Refining an antibody Fv against a GIY-YIG domain protein

The starting design is an antibody Fv that sits across a helix, strands and loops of its target, a GIY-YIG domain-containing protein from a viral metagenome. All structures and changes in binding described here are predictions, not measurements.

Target sequence: MVCSKCKQPGHNVTSCNMVSPMTEPTYVPPEKKENTYYCYFLGQHNNWNGQTYNGYTTNLKRRLRQHNGEIKGGAWATTAKDNGSWSFIAVLTSSSWQSISRAMACEWNCRYPTRKKPRPKIYAGSEGRINSLSEIFTHIKDDVRLYIHPEFYDQSVNLNLPSHVTLCTNLDELSNK

Starting design: VH: EVQLVQSGAEVKKPGASVKVSCKASGYSFYNYFMYWVRQAPGQGLEWIGEILPFILLKNFNEKFKSRATLTVDTSTSTAYLELSSLRSEDTAVYYCARYSLEFYWGQGTLVTVSS VL: DIQMTQSPSSLSASVGDRVTITCKASQNVDDVLAWFQQKPGKAPKGLIRSADTLLSGVPSRFSGSGSGTDFTLTISSLQPEDFATYYCQQDNDDPVTFGQGTKVEIK

Modelled complex:
Amino acid sequence: MVCSKCKQPGHNVTSCNMVSPMTEPTYVPPEKKENTYYCYFLGQHNNWNGQTYNGYTTNLKRRLRQHNGEIKGGAWATTAKDNGSWSFIAVLTSSSWQSISRAMACEWNCRYPTRKKPRPKIYAGSEGRINSLSEIFTHIKDDVRLYIHPEFYDQSVNLNLPSHVTLCTNLDELSNK
Amino acid sequence: EVQLVQSGAEVKKPGASVKVSCKASGYSFYNYFMYWVRQAPGQGLEWIGEILPFILLKNFNEKFKSRATLTVDTSTSTAYLELSSLRSEDTAVYYCARYSLEFYWGQGTLVTVSS
Amino acid sequence: DIQMTQSPSSLSASVGDRVTITCKASQNVDDVLAWFQQKPGKAPKGLIRSADTLLSGVPSRFSGSGSGTDFTLTISSLQPEDFATYYCQQDNDDPVTFGQGTKVEIK
Repeated sequence: MVCSKCKQPGHNVTSCNMVSPMTEPTYVPPEKKENTYYCYFLGQHNNWNGQTYNGYTTNLKRRLRQHNGEIKGGAWATTAKDNGSWSFIAVLTSSSWQSISRAMACEWNCRYPTRKKPRPKIYAGSEGRINSLSEIFTHIKDDVRLYIHPEFYDQSVNLNLPSHVTLCTNLDELSNK
Repeated sequence: EVQLVQSGAEVKKPGASVKVSCKASGYSFYNYFMYWVRQAPGQGLEWIGEILPFILLKNFNEKFKSRATLTVDTSTSTAYLELSSLRSEDTAVYYCARYSLEFYWGQGTLVTVSS
Repeated sequence: DIQMTQSPSSLSASVGDRVTITCKASQNVDDVLAWFQQKPGKAPKGLIRSADTLLSGVPSRFSGSGSGTDFTLTISSLQPEDFATYYCQQDNDDPVTFGQGTKVEIK
């Protein structure tokens, strides 16, 4: 179940505590809504050069578990691998992403960094997907908060990240309260 | 081999805080949710919350949300639960657990709150 | 919050008996249901994930079934080491919730 107001799984609109005047200017929610939608990249922690995947979600926990076969509903491409091998290698979010269409657009740009099919082979594997972020952010102009798996931190320092992309180290900011 | 080793038993007075540690080994600490669950004497199991260390994604049981703090120290692969404003009903064994295709539990930390 | 109700709260059985424990969720939890065994003074031990998937090292006499709201743990032939308290747990929706437990005692 996904809350129809905040788009977060795990509660409904009545437990969201949104007194929805539905007009954004007159209501300040009791907590900051920095991350309602996520775009993410997966690599395989037992073979970083192996297959990768990217997607979007409103629930990182459920989605990762689905990809790893812990619960049903994983993507066809990820369910072809041995269970338990997928790990997030990057997560993107933005407070400006307030609709599913924004998340879908972000996911498409992540899938096709050049905005053309197919994705270039230089962007294959986990390292390649991280390298593709520089080109992706030439197309995604939202103020994005970018989280990188520690295995790829040294590589991420070398990315040409524009000023609207923040490489985040304050991990408490992602708390779902 | 996956292991979760918790800090030792604590005795606290009402109103104090306690911080329980859970040191993980044998797996990639960043990539898995760490759950915190407690069990009062003679009672069932109660989920407090969870944290995904990679992005510090946290989810809380609303019952504990105002008093519980979940943190990690990635350099030591250690997760922490801090529970403040302790009450006698907080007396329990506190567990950390890594959930995935298998479930691994710490040995438990008895926290006793007595007035 | 999703309430998880186990039946029975306790039972007495003999070695060799078939034991069935049920768990009912107040709302749909798909198949995101686990079973745990706990002995006094010990941490819980996982038996089943995803309603029906046996975890590593768990004897084949344990099995799980169900989806949605109604779930069952079965021990096909009870052994002396199976006397314990059993918990179901849903992890489909936050907060994660456990059943109240079923104590299995020797007759």

Numbering is sequential along each chain, not by an antibody scheme. Binder residues are labelled heavy or light. Heavy Phe33, Tyr35 and Glu50 surround target Lys61, while heavy Leu52 and Phe54 rest against target Phe88. Light Asp91 forms salt bridges with target Lys61 and Arg65, and light Asp31 with target Lys72.

The first step, heavy Phe33Asp, ranks far lower than the starting design. The CDR-H1 ring lies against target Lys61; with aspartate, the complex cannot be placed reliably. An acid might seem a natural partner for lysine, but this lysine already has acidic partners, and its hydrocarbon stem probably benefits from a nonpolar cover. The starting design remains the current lead.

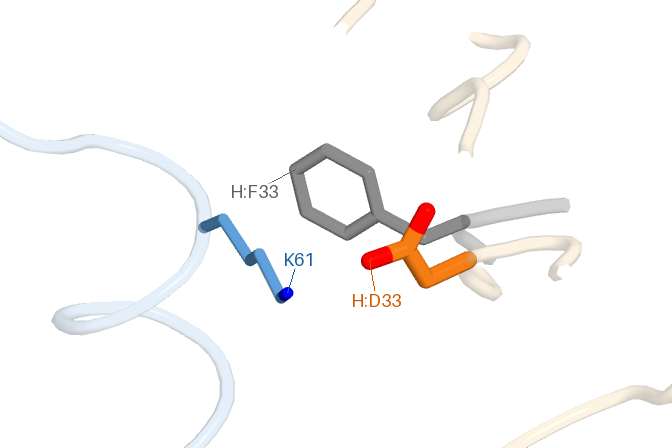
Heavy Phe33Asp beside target Lys61, with the old side chain gray, the new one orange and target residues blue. Here and below, any dashes link polar atoms that lie close in one sampled model; a bond that most other predictions lack is treated as absent in the text.

Light Asp93Trp leaves the ranking about the same. Neither side chain makes a lasting contact from this CDR-L3 position, so the added aromatic surface apparently goes unused. The swap is dropped.

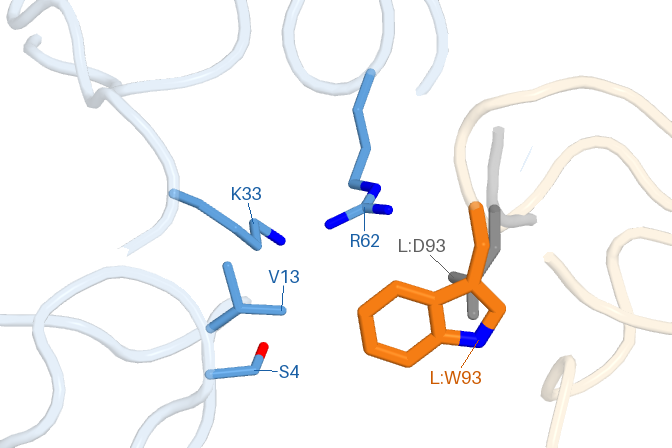
Light Asp93Trp with target Ser4, Val13, Lys33 and Arg62.

Heavy Asn31Ser + Leu56Ser is predicted to improve binding. In CDR-H1, heavy Ser31 keeps the asparagine's hydrogen bond to target Ser87, gives up the one to His149 and settles against His45, which heavy Tyr32 now also meets. In CDR-H2, heavy Ser56 only grazes target Leu171, where leucine packs. A closer fit around target His45 may be responsible, but neither swap can be credited alone. Both enter the current lead.

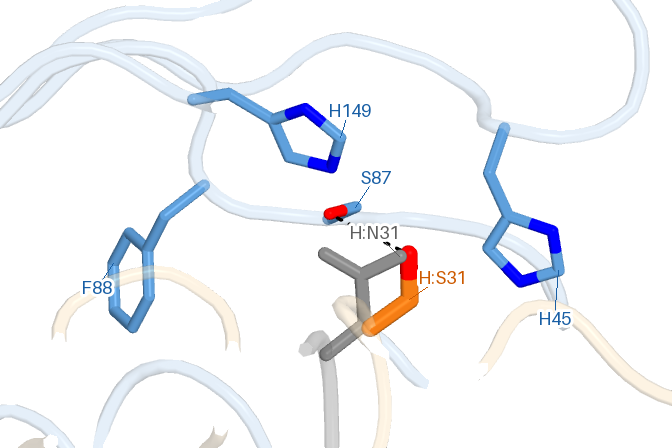
Heavy Asn31Ser with target His45, Ser87, Phe88 and His149.

With heavy Ser56Asp, the modelled interface deteriorates. Both residues merely brush target Leu171, but packing is lost between heavy Ser31 and target His45, and between heavy Leu57 and target Leu174. A negative charge may be unwelcome beside a leucine followed by target Asp172 and Glu173. Serine stays.

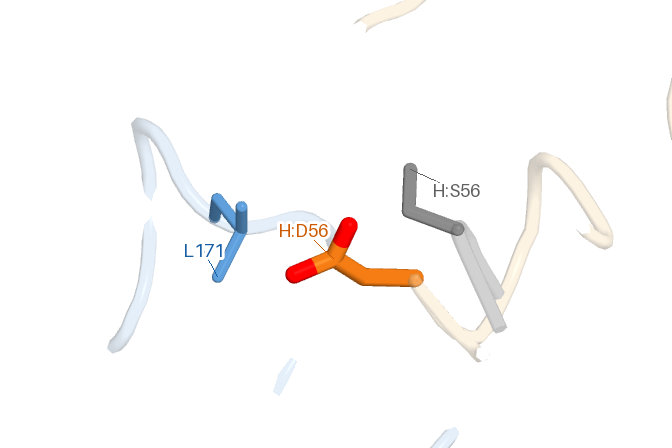
Heavy Ser56Asp beside target Leu171.

The next step, heavy Lys58Gln, makes no appreciable difference to the ranking. In the current lead this CDR-H2 lysine no longer has a steady partner, and glutamine only skims target Glu173. Little is lost or gained, and lysine is retained.

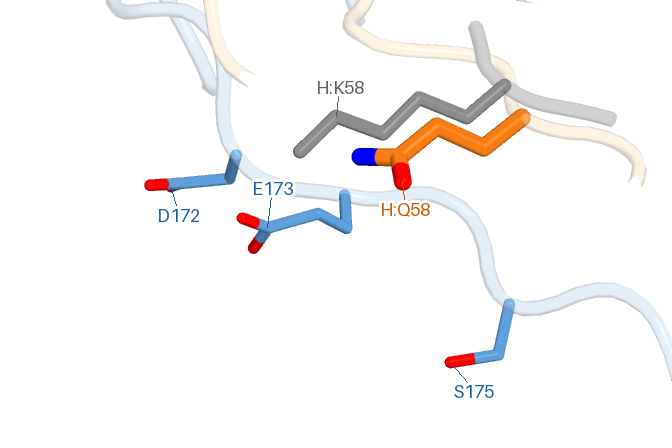
Heavy Lys58Gln with target Asp172, Glu173 and Ser175.

Heavy Phe54Tyr ranks level with the current lead. The CDR-H2 phenylalanine covers the target strand from Phe88 to Val91, along with Ile148 and His149. Tyrosine instead lies against target Ser87, Phe88 and His149 and hydrogen-bonds to the Phe88 backbone. Heavy Ser56 and Lys58 gain backbone hydrogen bonds with target Leu174, while CDR-H1 loses contacts with target His45 and Ser87. Gains and losses appear to cancel, and phenylalanine stays.

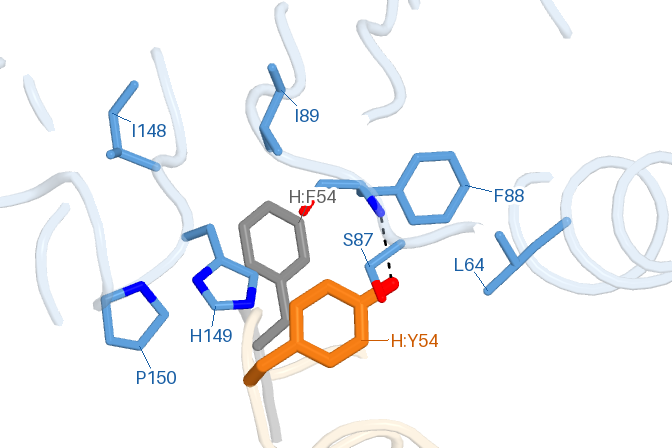
Heavy Phe54Tyr with target Ser87, Phe88, Ile89, Ile148 and His149.

Predicted binding is essentially unchanged by heavy Asn59Gln. The CDR-H2 asparagine is at the fringe of target Lys61 and Asn176, and the longer amide finds no consistent partner. A salt bridge appears between light Asp30 and target Arg62 without evident benefit. The swap is not kept.

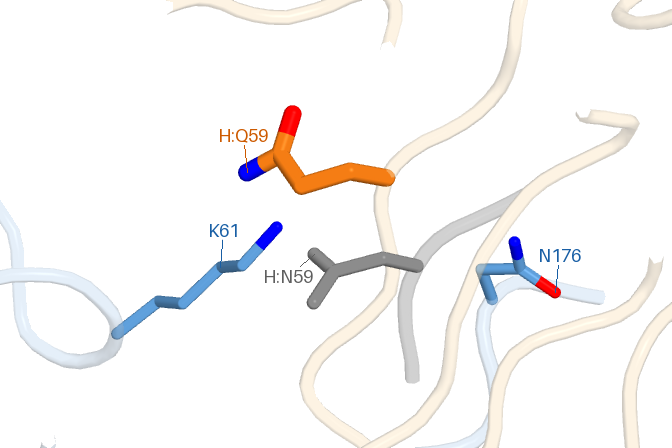
Heavy Asn59Gln with target Lys61 and Asn176.

Light Asn92Asp ranks neither higher nor lower. In CDR-L3, a glancing contact with target Arg62 becomes a salt bridge and a hydrogen bond from the binder's backbone. The cost of stripping water from the charges may offset their attraction. The current lead keeps asparagine.

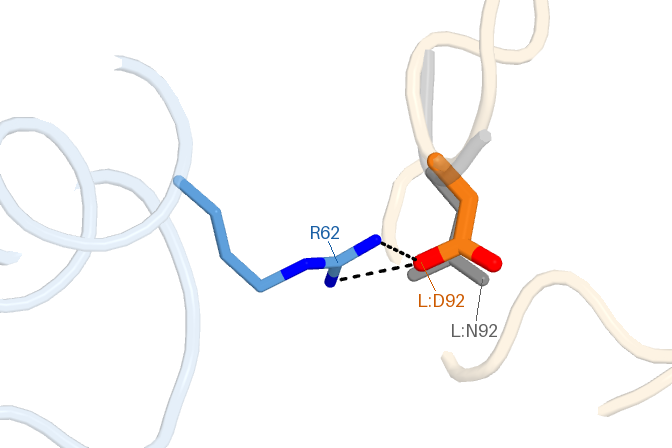
Light Asn92Asp beside target Arg62.

Heavy Ser31Gly is predicted to impair binding severely. Serine packs against target His45 and hydrogen-bonds to Ser87, whereas glycine scarcely reaches target Leu64 and Ser87. Heavy Tyr32 also loses its packing against target His45, and heavy Phe54 trades target Val91 for Pro150. Removing the side chain probably both deletes an anchor and loosens the loop, so serine stays.

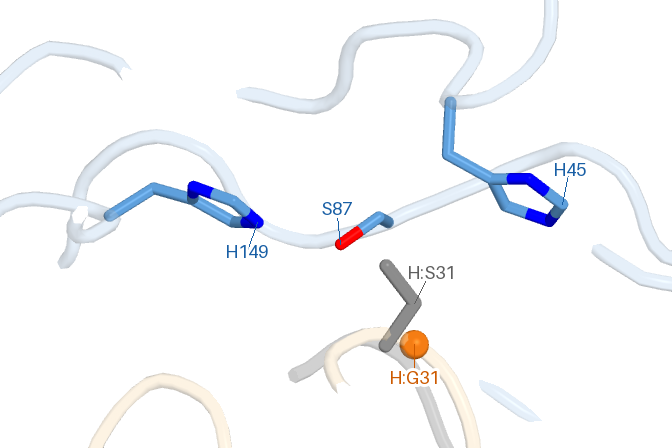
Heavy Ser31Gly with target His45, Ser87 and His149.

The pair heavy Ser31Tyr + Ser100His ranks lower. Tyrosine spreads over target His45, Trp48, Ser87 and His149, hydrogen-bonding to His149 instead of Ser87. In CDR-H3, histidine preserves the hydrogen bond to target Glu70 and packs against Asn68, Glu70 and Gly84. Heavy Phe54 gains contacts too, but heavy Ser28 and Tyr32 lose interactions with target His45, and heavy Tyr30 with target His149. The added bulk may displace CDR-H1, though this step cannot separate the swaps. Neither is kept.

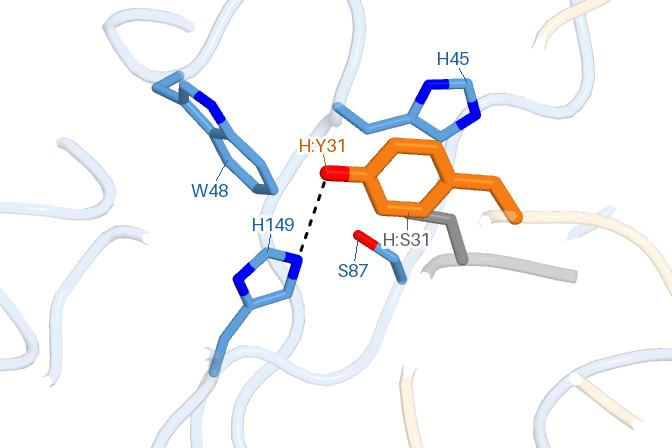
Heavy Ser31Tyr with target His45, Trp48, Ser87 and His149.

With heavy Ser100Gly, the modelled interface improves. The hydrogen bond to target Glu70 gives way to a faint contact, and light Asp30 gains a salt bridge with target Arg62. That bridge also accompanies the neutral heavy Asn59Gln swap, so the contacts do not readily explain the gain; glycine may let CDR-H3 adopt a more comfortable conformation. This design becomes the current lead.

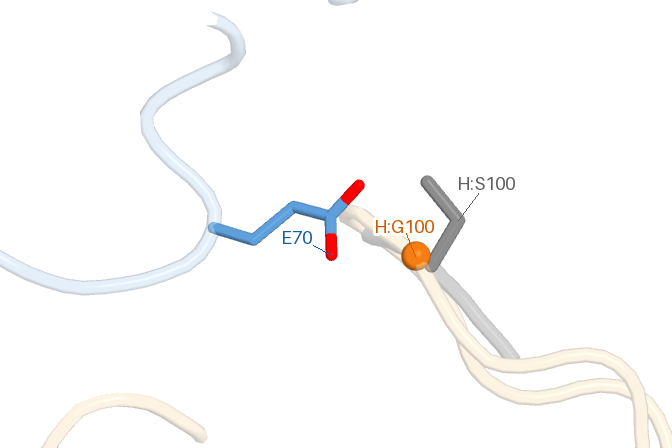
Heavy Ser100Gly beside target Glu70.

Heavy Ser28Ala + Phe54Trp is predicted to impair binding. Alanine in CDR-H1 rests against target His45 as serine does. Tryptophan hydrogen-bonds to the backbone of target Phe88 and reaches Pro150, but loses Ala90 and Val91. Target Arg62 exchanges light Asp30 for light Asn92 and Asp93. The larger ring may fit the strand less well, but its effect is not isolated. Both swaps are discarded.

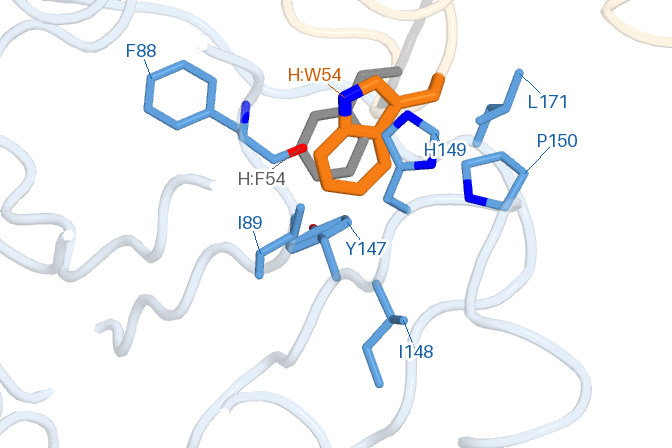
Heavy Phe54Trp with target Phe88, Ile89, Tyr147, Ile148, His149 and Pro150.

Made on its own, heavy Ser31Tyr ranks lower than the current lead. Its hydrogen bond again moves from target Ser87 to His149. Heavy Phe54 and Ile55 gain contacts, but heavy Ser28 leaves target His45, and heavy Tyr30 leaves target His149 and Pro150. This supports the inference that a large ring here unseats its neighbours. Serine is retained.

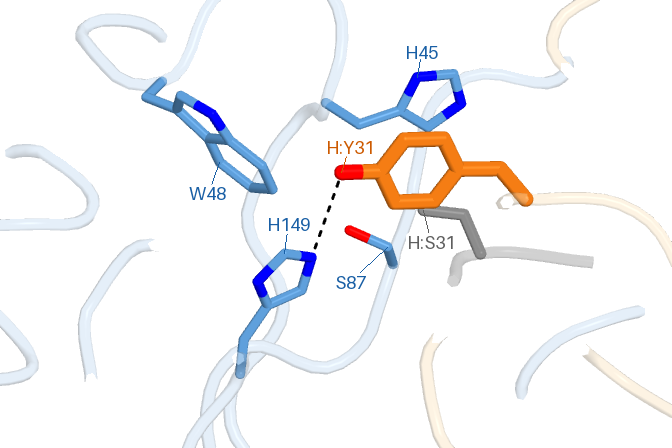
Heavy Ser31Tyr among target His45, Trp48, Ser87 and His149.

The ranking holds steady with light Val32Leu. Either side chain packs from CDR-L1 against target Ile71, and the extra carbon finds no new partner. Valine stays.

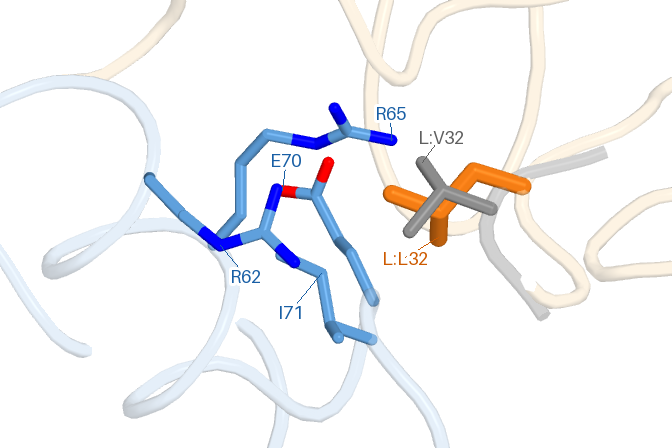
Light Val32Leu with target Arg62, Arg65, Glu70 and Ile71.

Heavy Ile55Pro ranks higher. Isoleucine touches target Tyr147, Leu171 and Leu174, whereas proline sits against target Val91. Heavy Phe54 gives up that valine and gains target Pro150, and heavy Leu57 gains target Lys61. Proline restricts the backbone and may hold CDR-H2 in a shape suited to this nonpolar surface. The swap is kept.

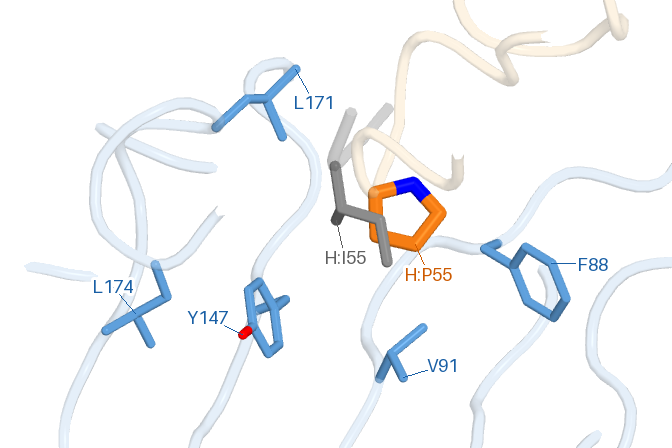
Heavy Ile55Pro with target Phe88, Val91, Tyr147, Leu171 and Leu174.

The best design overall carries heavy Asn31Ser + Ile55Pro + Leu56Ser + Ser100Gly, with the light chain unchanged. It ranks far higher than the starting design, and its interface is predicted with confidence.

Final design: VH: EVQLVQSGAEVKKPGASVKVSCKASGYSFYSYFMYWVRQAPGQGLEWIGEILPFPSLKNFNEKFKSRATLTVDTSTSTAYLELSSLRSEDTAVYYCARYGLEFYWGQGTLVTVSS VL: DIQMTQSPSSLSASVGDRVTITCKASQNVDDVLAWFQQKPGKAPKGLIRSADTLLSGVPSRFSGSGSGTDFTLTISSLQPEDFATYYCQQDNDDPVTFGQGTKVEIK

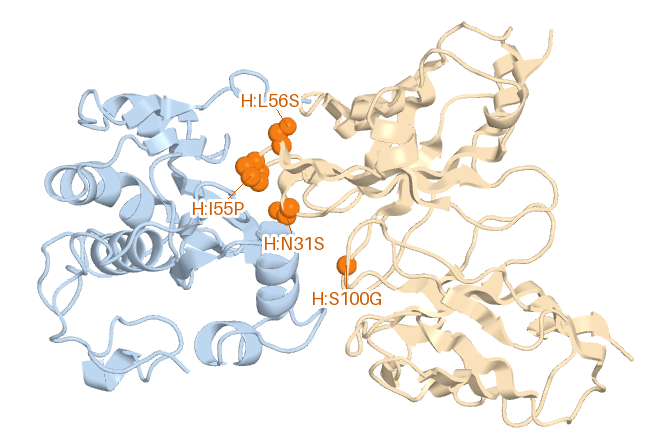
The final complex, with the target pale blue, the binder pale orange and side chains that differ from the start as orange spheres.

The predictions favor a binder that meets the target's basic residues with both acids and aromatic rings. Heavy Phe33, Tyr35 and Glu50 and light Asp91 and Asp94 gather around target Lys61, while light Asp91 also pairs with target Arg65 and light Asp31 with target Lys72. Among these binder residues, only heavy Phe33 is tested by a swap. Over the target strands around Phe88, Val91 and Tyr147, the favored surface is nonpolar: heavy Leu52, phenylalanine or tyrosine at heavy 54, and proline at heavy 55. Heavy 31 is best served by a small hydrogen-bonding serine beside target His45 and Ser87, and heavy 100 by glycine beside target Glu70.

The predictions disfavor aspartate at heavy 33 or 56 and glycine or tyrosine at heavy 31. Tryptophan at heavy 54 and histidine at heavy 100 are suspect, though each appears only in a paired swap. The swaps at heavy 58 and 59 and light 32, 92 and 93 offer no predicted gain, even when they add a salt bridge.